# Mutating a minibinder against the tRNA-binding domain of tyrosine--tRNA ligase

The target is the tRNA-binding domain of mouse cytoplasmic tyrosine--tRNA ligase.

Target sequence: IPSRLDIRVGKILSVEKHPDADSLYVEKIDVGEAEPRTVVSGLVQFVPKEELQDRLVVVLCNLKPQKMRGVDSQGMLLCASVEGVSRQVEPLDPPAGSAPGERVF

Starting binder: QDPNFIRIKSIELIDGKVKSFTLDIGGFELPFYKISDDRFKHEDIILKVKLEGNILKFETEKGLKFPLRIN

Modelled complex:
Amino acid sequence: IPSRLDIRVGKILSVEKHPDADSLYVEKIDVGEAEPRTVVSGLVQFVPKEELQDRLVVVLCNLKPQKMRGVDSQGMLLCASVEGVSRQVEPLDPPAGSAPGERVF
Amino acid sequence: QDPNFIRIKSIELIDGKVKSFTLDIGGFELPFYKISDDRFKHEDIILKVKLEGNILKFETEKGLKFPLRIN
Repeated sequence: IPSRLDIRVGKILSVEKHPDADSLYVEKIDVGEAEPRTVVSGLVQFVPKEELQDRLVVVLCNLKPQKMRGVDSQGMLLCASVEGVSRQVEPLDPPAGSAPGERVF
Repeated sequence: QDPNFIRIKSIELIDGKVKSFTLDIGGFELPFYKISDDRFKHEDIILKVKLEGNILKFETEKGLKFPLRIN
């Protein structure tokens, strides 16, 4: 698995705007581990935080933590373009009935 | 600063049909080659792929669906 992506279902437990960056959220995401991960995402201009709260999402989990404006990000919230106007960005939706920690690739 | 997205890094179309493509997922490049009319493979990963206009619709074997815009 070191040469393969670790991509799991996550549940966003909390969402707050990053204190030092206008375009970033800081999320706490349950990915089936003992403690939730802190993930930083650039979704402020695309998705209201209320739509992220408690949402099931898809998280890339096998990257080294990366500091983003002073906050360590322990994963990557995966997004894709959706139908509609250009630059529309939406987090991936896991399959119906998914639970945090389940692999989806 | 922005989160990495799933992106199509490259795509080859022949007669309006997808022949191959490479996905970029978090900096990992995964080349996929056709194995049937609607299925493409990279190592042990198989994706079902459908092109509708300029949207490429993907489905993994575990049921994850995601669209990516081309052009």

All structures and binding effects are computed rather than measured, and may be mistaken.

## Round 1

Phe28→Glu replaces a ring in the binder's third strand that rests on target Leu5 and Leu63. The mutation is predicted to be harmless, and the starting design remains the incumbent. Glu28 keeps target Leu5 and exchanges Leu63 for a salt bridge with Arg4, which may offset the lost hydrophobic packing.

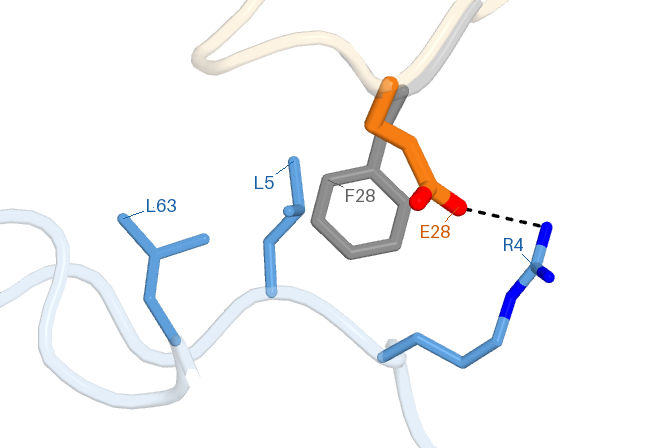
Phe28→Glu, with the old side chain gray, the new one orange, and target Arg4, Leu5 and Leu63 blue. Dashes in these pictures mark polar contacts in a single prediction; a bond that most other predictions lack is treated as absent in the text.

## Round 2

Pro3→Phe, Ile6→Leu and Ile45→Glu accompany Phe28→Glu. Binder Pro3 has no stable contact, Ile6 hydrogen-bonds backbone to backbone with target Cys79, and Ile45 grazes target Phe105. The variant ranks lower and is dropped. Phe3 reaches target Gly42, Phe46 and Val89, and Glu45 pairs with target Arg4. However, Leu6 meets target Leu92 without the backbone bond, and Glu28 retains only target Leu5; either loss could contribute.

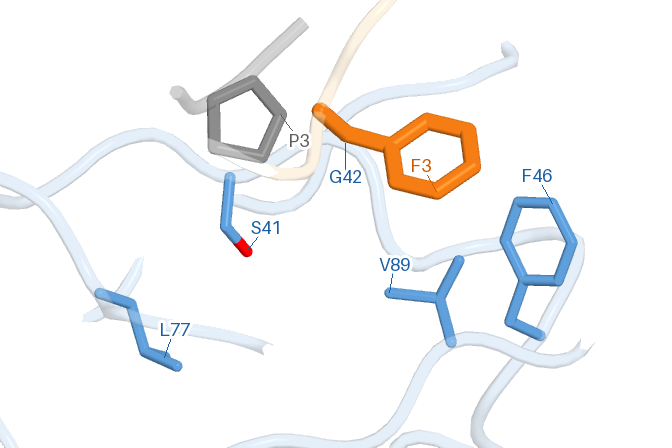
Pro3→Phe with target Gly42, Phe46 and Val89.

## Round 3

Pro3→Gln, Gly26→Phe, Leu68→Gly and Arg69→Phe alter binder residues with at most light contacts, including target Leu60 for Gly26, Ala80 for Leu68 and Ser81 for Arg69. Computed binding goes down. Phe26 lies against target Leu60, Met76 and Leu78, but the binder shifts and its Ile6 loses the bond to target Cys79. The added bulk may displace the binder, or the new glycine may loosen its strand.

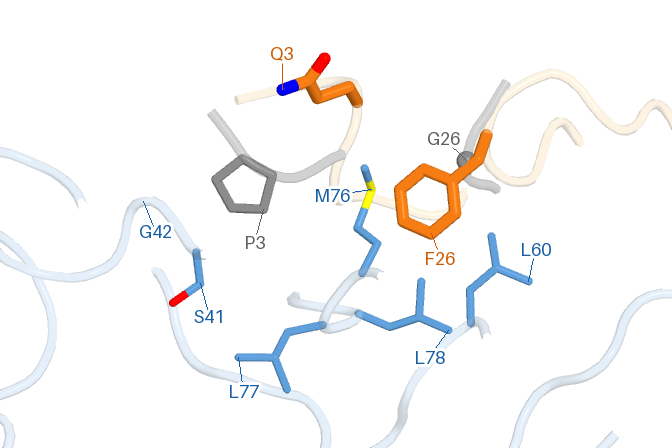
Gly26→Phe and Pro3→Gln with target Leu60, Met76 and Leu78.

## Round 4

Thr60→Asn changes a residue in the binder's sixth strand that hydrogen-bonds to the backbone of target Val104 and touches Phe105. The variant ranks higher and becomes the incumbent. Asn60 keeps the bond but gives up the packing. Binder Lys62 and Pro67 gain hydrogen bonds to the target backbone at Arg103 and Ser81, respectively, so the benefit may be indirect.

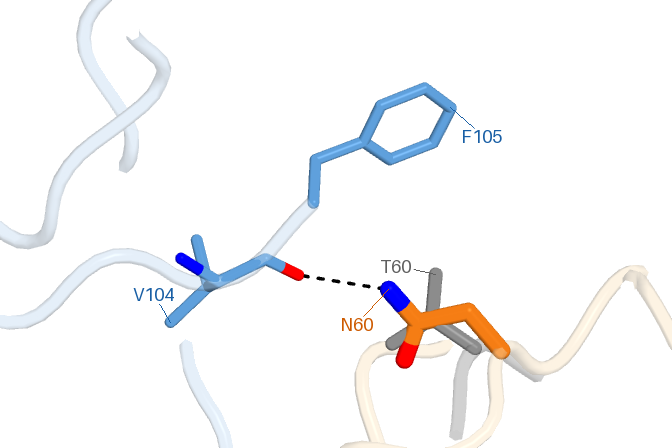
Thr60→Asn with target Val104 and Phe105.

## Round 5

Pro3→Phe alone replaces a proline in the binder's N-terminal loop that now brushes target Met76. The predicted effect is neutral, and the incumbent stays. Phe3 settles on target Leu24 and Ser41, while binder Phe28 loses target Leu63 and binder Lys57 loses a salt bridge with target Glu83. Gains and losses may cancel.

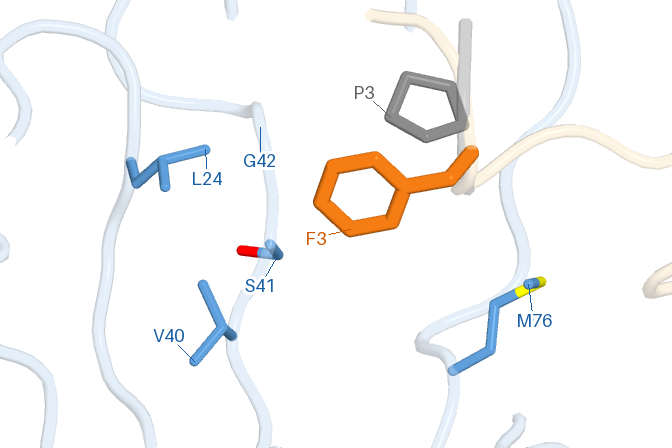
Pro3→Phe with target Leu24, Ser41 and Met76.

## Round 6

This round combines Phe5→Ala, Lys50→Ser, Phe58→Leu and Asn60→Thr. Binder Phe5 lies on target Cys79 and Val89, Asn60 bonds to target Val104, and the other two make no lasting contact. The ranking is about the same, so nothing is kept. Ala5 only skims target Cys79, but binder Asn4 gains hydrogen bonds to the backbone of target Gly42 and Leu77. That gain may balance the reversal of round 4.

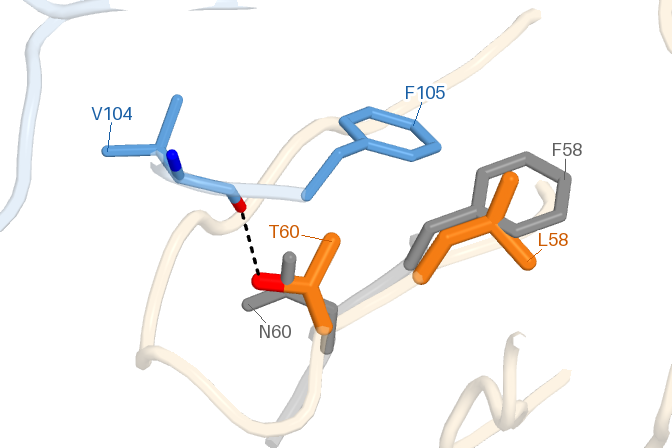
Asn60→Thr and Phe58→Leu with target Val104 and Phe105.

## Round 7

Pro3→Phe and Phe5→Ala come together with Phe28→Tyr. Beforehand, Pro3 grazes target Met76, Phe5 covers target Cys79 and Val89, and Phe28 contacts target Leu5 and Leu63. The combination is predicted to be helpful and is carried forward.

Phe3 fits against target Leu24, Ser41, Gly42 and Met68, binder Asn4 makes the bonds seen in round 6, and Tyr28 adds target Pro2. Moving the ring from position 5 to position 3 may seat the loop better, although no single mutation can be credited.

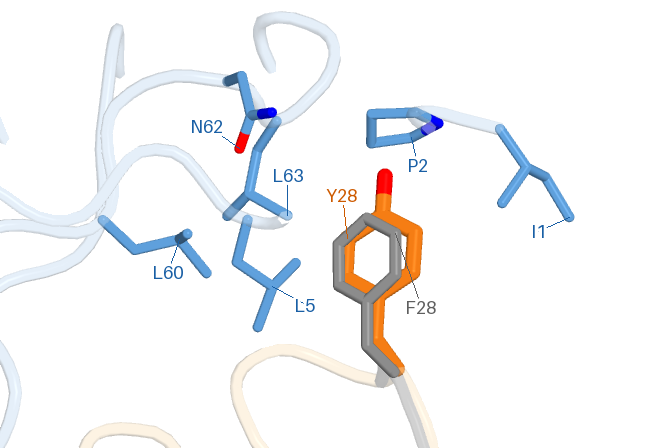
Phe28→Tyr with target Pro2, Leu5 and Leu63.

## Round 8

The mutations are Asn4→Phe, Ile25→Met and Gly63→Tyr. Binder Asn4 bonds to the target backbone at Gly42, Leu77 and Cys79, Ile25 sits on target Leu5, Leu78 and Phe105, and Gly63 brushes target Pro95. The variant ranks far lower. It cannot be placed reliably on the target, so contacts offer no explanation. One possibility is that phenylalanine, bulky and nonpolar, fits poorly among the backbone groups around position 4.

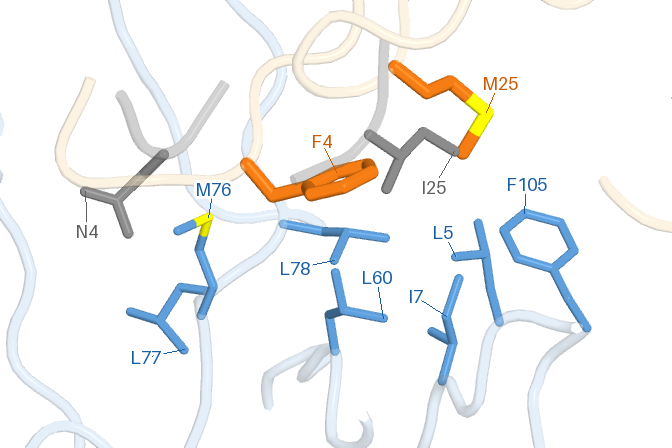
Asn4→Phe and Ile25→Met with target Leu5, Leu77, Leu78 and Phe105.

## Round 9

Phe3→Ser, Lys62→Trp, Leu64→Lys and Arg69→His alter both ends of the binder. Phe3 occupies the patch around target Leu24, Lys62 and Leu64 both touch target Val104, and Arg69 skims target Ser81 to Glu83. Computed binding drops sharply, and the binding arrangement is too uncertain to interpret. Placing a charge at position 64, beside a hydrophobic surface, is a plausible but unisolated cause.

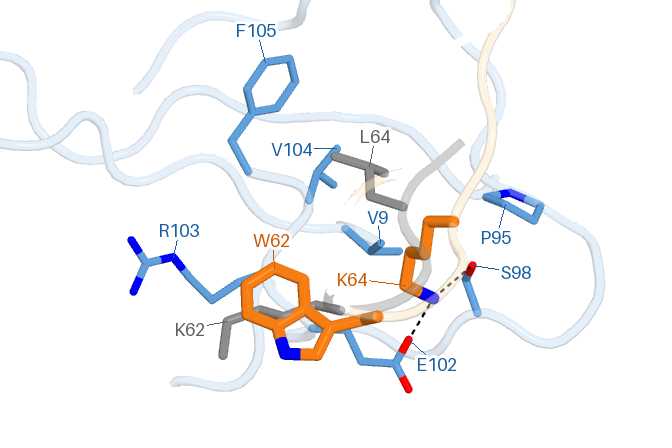
Leu64→Lys and Lys62→Trp, with the old binder superimposed on the new pose, beside target Arg103, Val104 and Phe105.

## Round 10

Asp2→Met, Asn4→Gln, Ile25→Leu and Leu47→Gly are tested together. Binder Asp2 and Leu47 lightly touch target Val89 and Phe105, respectively, while Asn4 and Ile25 hold the contacts described in round 8. The predicted effect is negative. Gln4 keeps the backbone bond with target Cys79 but not the bonds to Gly42 and Leu77. Met2 takes up target Met68, and binder Phe3 loses most of its packing. Longer side chains may unseat the loop, and glycine may also weaken the fifth strand.

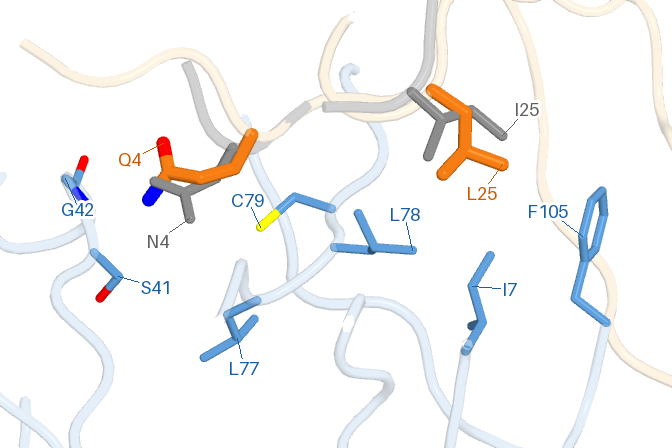
Asn4→Gln and Ile25→Leu with target Ile7, Gly42, Leu77 and Cys79.

## Round 11

Asn60→Thr alone restores the original residue where the binder bonds to target Val104. Computed binding is essentially unchanged, and the incumbent keeps Asn60. Thr60 preserves the bond and regains target Phe105, while binder Tyr28 loses target Pro2. The earlier advantage of asparagine appears to depend on the surrounding sequence.

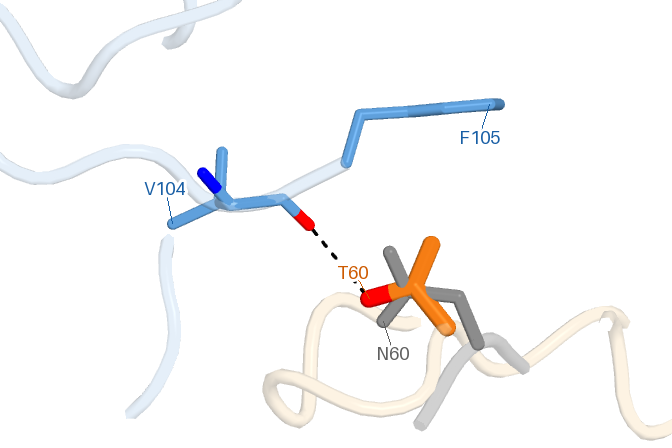
Asn60→Thr with target Val104 and Phe105.

## Round 12

Phe3→Pro and Ala5→Phe join Asn60→Thr, removing the ring beside target Leu24 and Met68 and enlarging the alanine near target Cys79. The predicted effect is strongly negative. Phe5 returns to target Cys79 and Val89, while binder Asn4 loses target Ser41 and its bonds to Gly42 and Leu77. Because Asn60→Thr alone is neutral, the loop reversions are the likely cause.

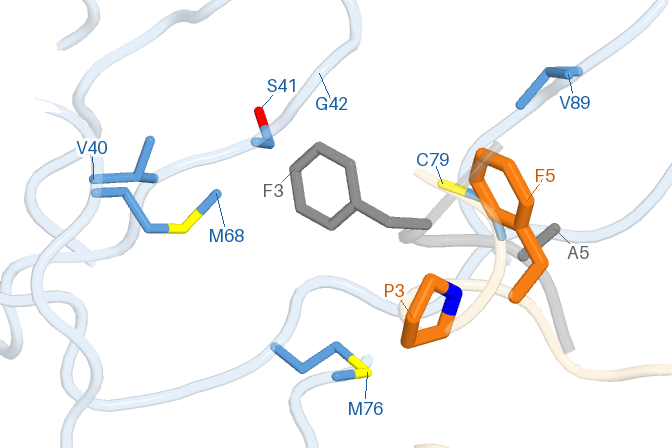
Phe3→Pro and Ala5→Phe with target Gly42, Met68, Cys79 and Val89.

## Round 13

Phe3→Leu shrinks the side chain lying on target Leu24, Ser41, Gly42 and Met68. It is predicted to be harmless but is not adopted. Leu3 only grazes target Met68 and Met76, and binder Asn4 loses its bonds to target Gly42 and Leu77. New packing elsewhere, including binder Ile6 on target Leu78, may compensate. Neither the ring nor those bonds appear indispensable.

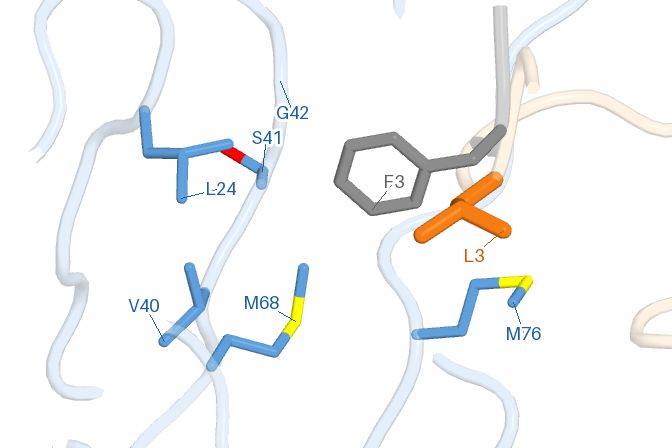
Phe3→Leu with target Leu24, Met68 and Met76.

## Round 14

This variant carries Asp2→Asn, Phe3→Pro, Tyr28→Phe and Lys62→Phe. The outgoing residues lie by target Val89, Leu24, Leu5 and Val104, respectively. It ranks level with the incumbent, which stays. Pro3 gives up the ring's contacts, but Asn2 bonds to the backbone of target Gly42, Phe28 adds target Ile1 and Leu60, and Phe62 spans target Arg103 to Phe105. These gains may cover the loss. Tolerance of Pro3 here also hints that Phe5 contributes to the drop in round 12.

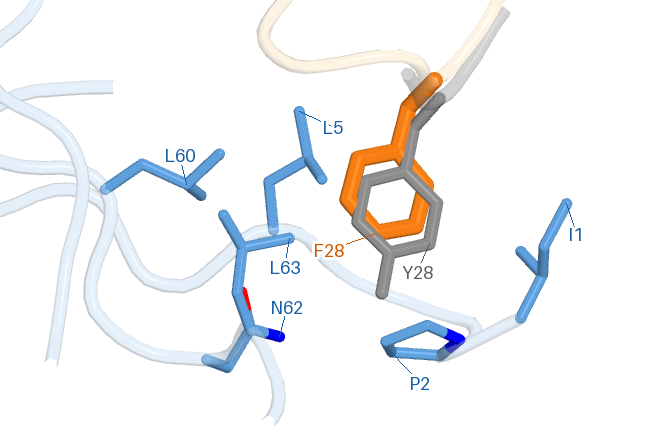
Tyr28→Phe with target Ile1, Pro2, Leu5, Leu60 and Leu63.

## Round 15

Ile6→Trp, Tyr28→Ile and Leu64→Tyr change separate parts of the interface. Binder Ile6 bonds to target Cys79, Tyr28 covers target Pro2, Leu5 and Leu63, and Leu64 touches target Val104. Computed binding goes down steeply. Trp6 reaches target Leu78 and Tyr64 spreads onto target Val9, Val58, Pro94 and Pro95, but Ile28 holds only target Ile1 and Pro2. The binder shifts and its Phe3 leaves target Leu24 and Met68, suggesting that the new rings gain contacts at the expense of overall fit.

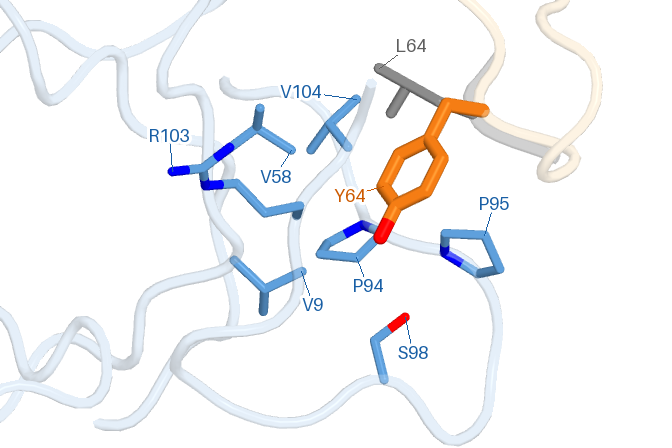
Leu64→Tyr with target Val9, Val58, Pro94, Pro95 and Val104.

## Round 16

Asp2→Asn is combined with Lys34→Ser, Asn60→Thr and Pro67→Ser. Binder Asp2 brushes target Val89, Lys34 has no stable contact, Asn60 bonds to target Val104, and Pro67 rests on target Ala80. The variant ranks slightly higher and becomes the incumbent.

Asn2 bonds to the backbone of target Gly42 and lies against Val89, Thr60 regains target Phe105, and Ser67 largely releases target Ala80. Unlike aspartate, asparagine has a side chain that can donate a hydrogen bond. This may help, although the same contacts bring no net gain in round 14.

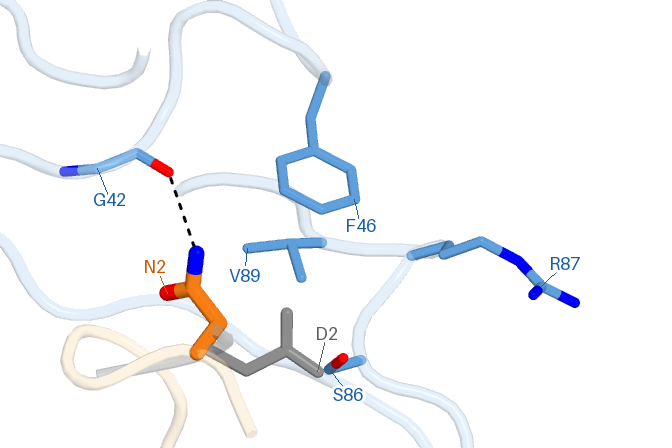
Asp2→Asn with target Gly42, Phe46 and Val89.

## Round 17

Leu47→Met lengthens a residue in the binder's fifth strand that just reaches target Phe105. The predicted effect is neutral, and leucine stays. Met47 and binder Leu30 now both contact target Phe105, but binder Phe66 loses it, so packing seems to be redistributed rather than improved.

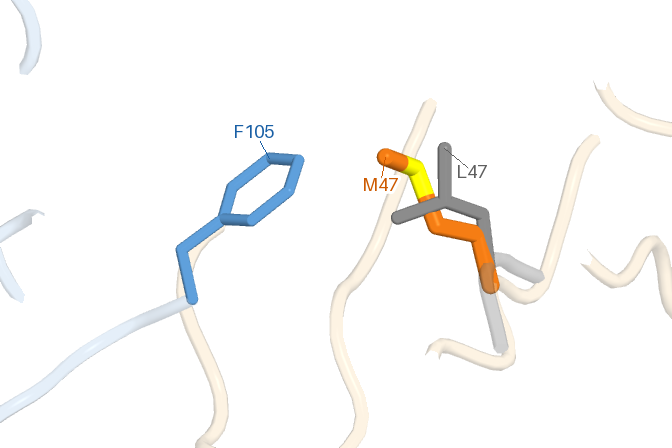
Leu47→Met with target Phe105.

## Round 18

Asn4→Tyr, Ile45→Glu and Phe66→Ile replace the loop's hydrogen-bonding asparagine and two strand residues on target Phe105, with Phe66 also touching target Leu92. The set is predicted to be very harmful and is discarded. Tyr4 contacts only target Val89, Ile66 loses target Phe105, and binder Asn2 loses its bond to target Gly42. A salt bridge from Glu45 to target Arg4 apparently cannot make up for the disrupted loop and reduced packing.

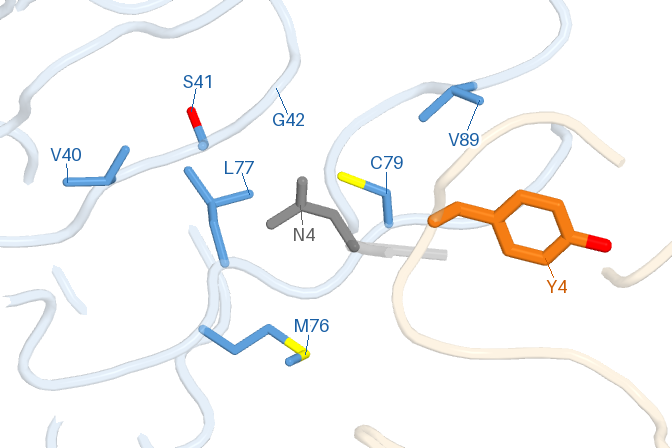
Asn4→Tyr with target Gly42, Leu77, Cys79 and Val89.

## Final design and what the predictions favor

The best design comes from round 16 and ranks far higher than the start. It carries Asp2→Asn, Pro3→Phe, Phe5→Ala, Phe28→Tyr, Lys34→Ser and Pro67→Ser, and its interface is predicted with confidence.

Final binder: QNFNAIRIKSIELIDGKVKSFTLDIGGYELPFYSISDDRFKHEDIILKVKLEGNILKFETEKGLKFSLRIN

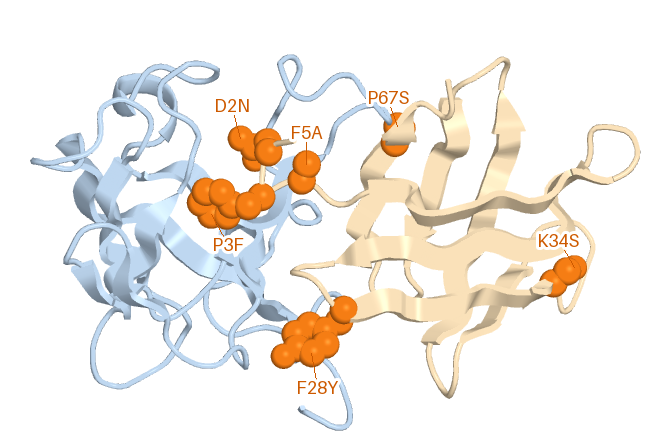
The final complex, with the target pale blue, the binder pale orange and side chains that differ from the start as orange spheres.

The predictions favor an N-terminal binder loop that hydrogen-bonds to the target backbone. Binder Asn4 engages target Gly42, Leu77 and Cys79, supported by Asn2 and the backbone of Ile6. Every variant replacing Asn4 or Ile6 ranks lower, though each carries other mutations. A small residue at position 5 suits this loop in combination, while position 3 accepts phenylalanine or leucine.

On the binder's strands, the predictions favor keeping the hydrophobic face: Ile25 and an aromatic residue at position 28 near target Leu5, Ile45 and Phe66 on target Phe105, and Leu64 on target Val58, Leu92 and Val104. Position 28 also tolerates glutamate in the starting design, where it pairs with target Arg4, the salt-bridge partner of binder Asp44. Position 60 takes threonine or asparagine, either of which bonds to target Val104.

The changes to avoid, all inferred from combined mutations, are larger residues at position 4, bulky rings at 6 or 26, lysine or tyrosine at 64, and glycine in place of strand leucines. Extra packing or a new salt bridge does not reliably raise computed binding, particularly when the loop loses its fit against the target.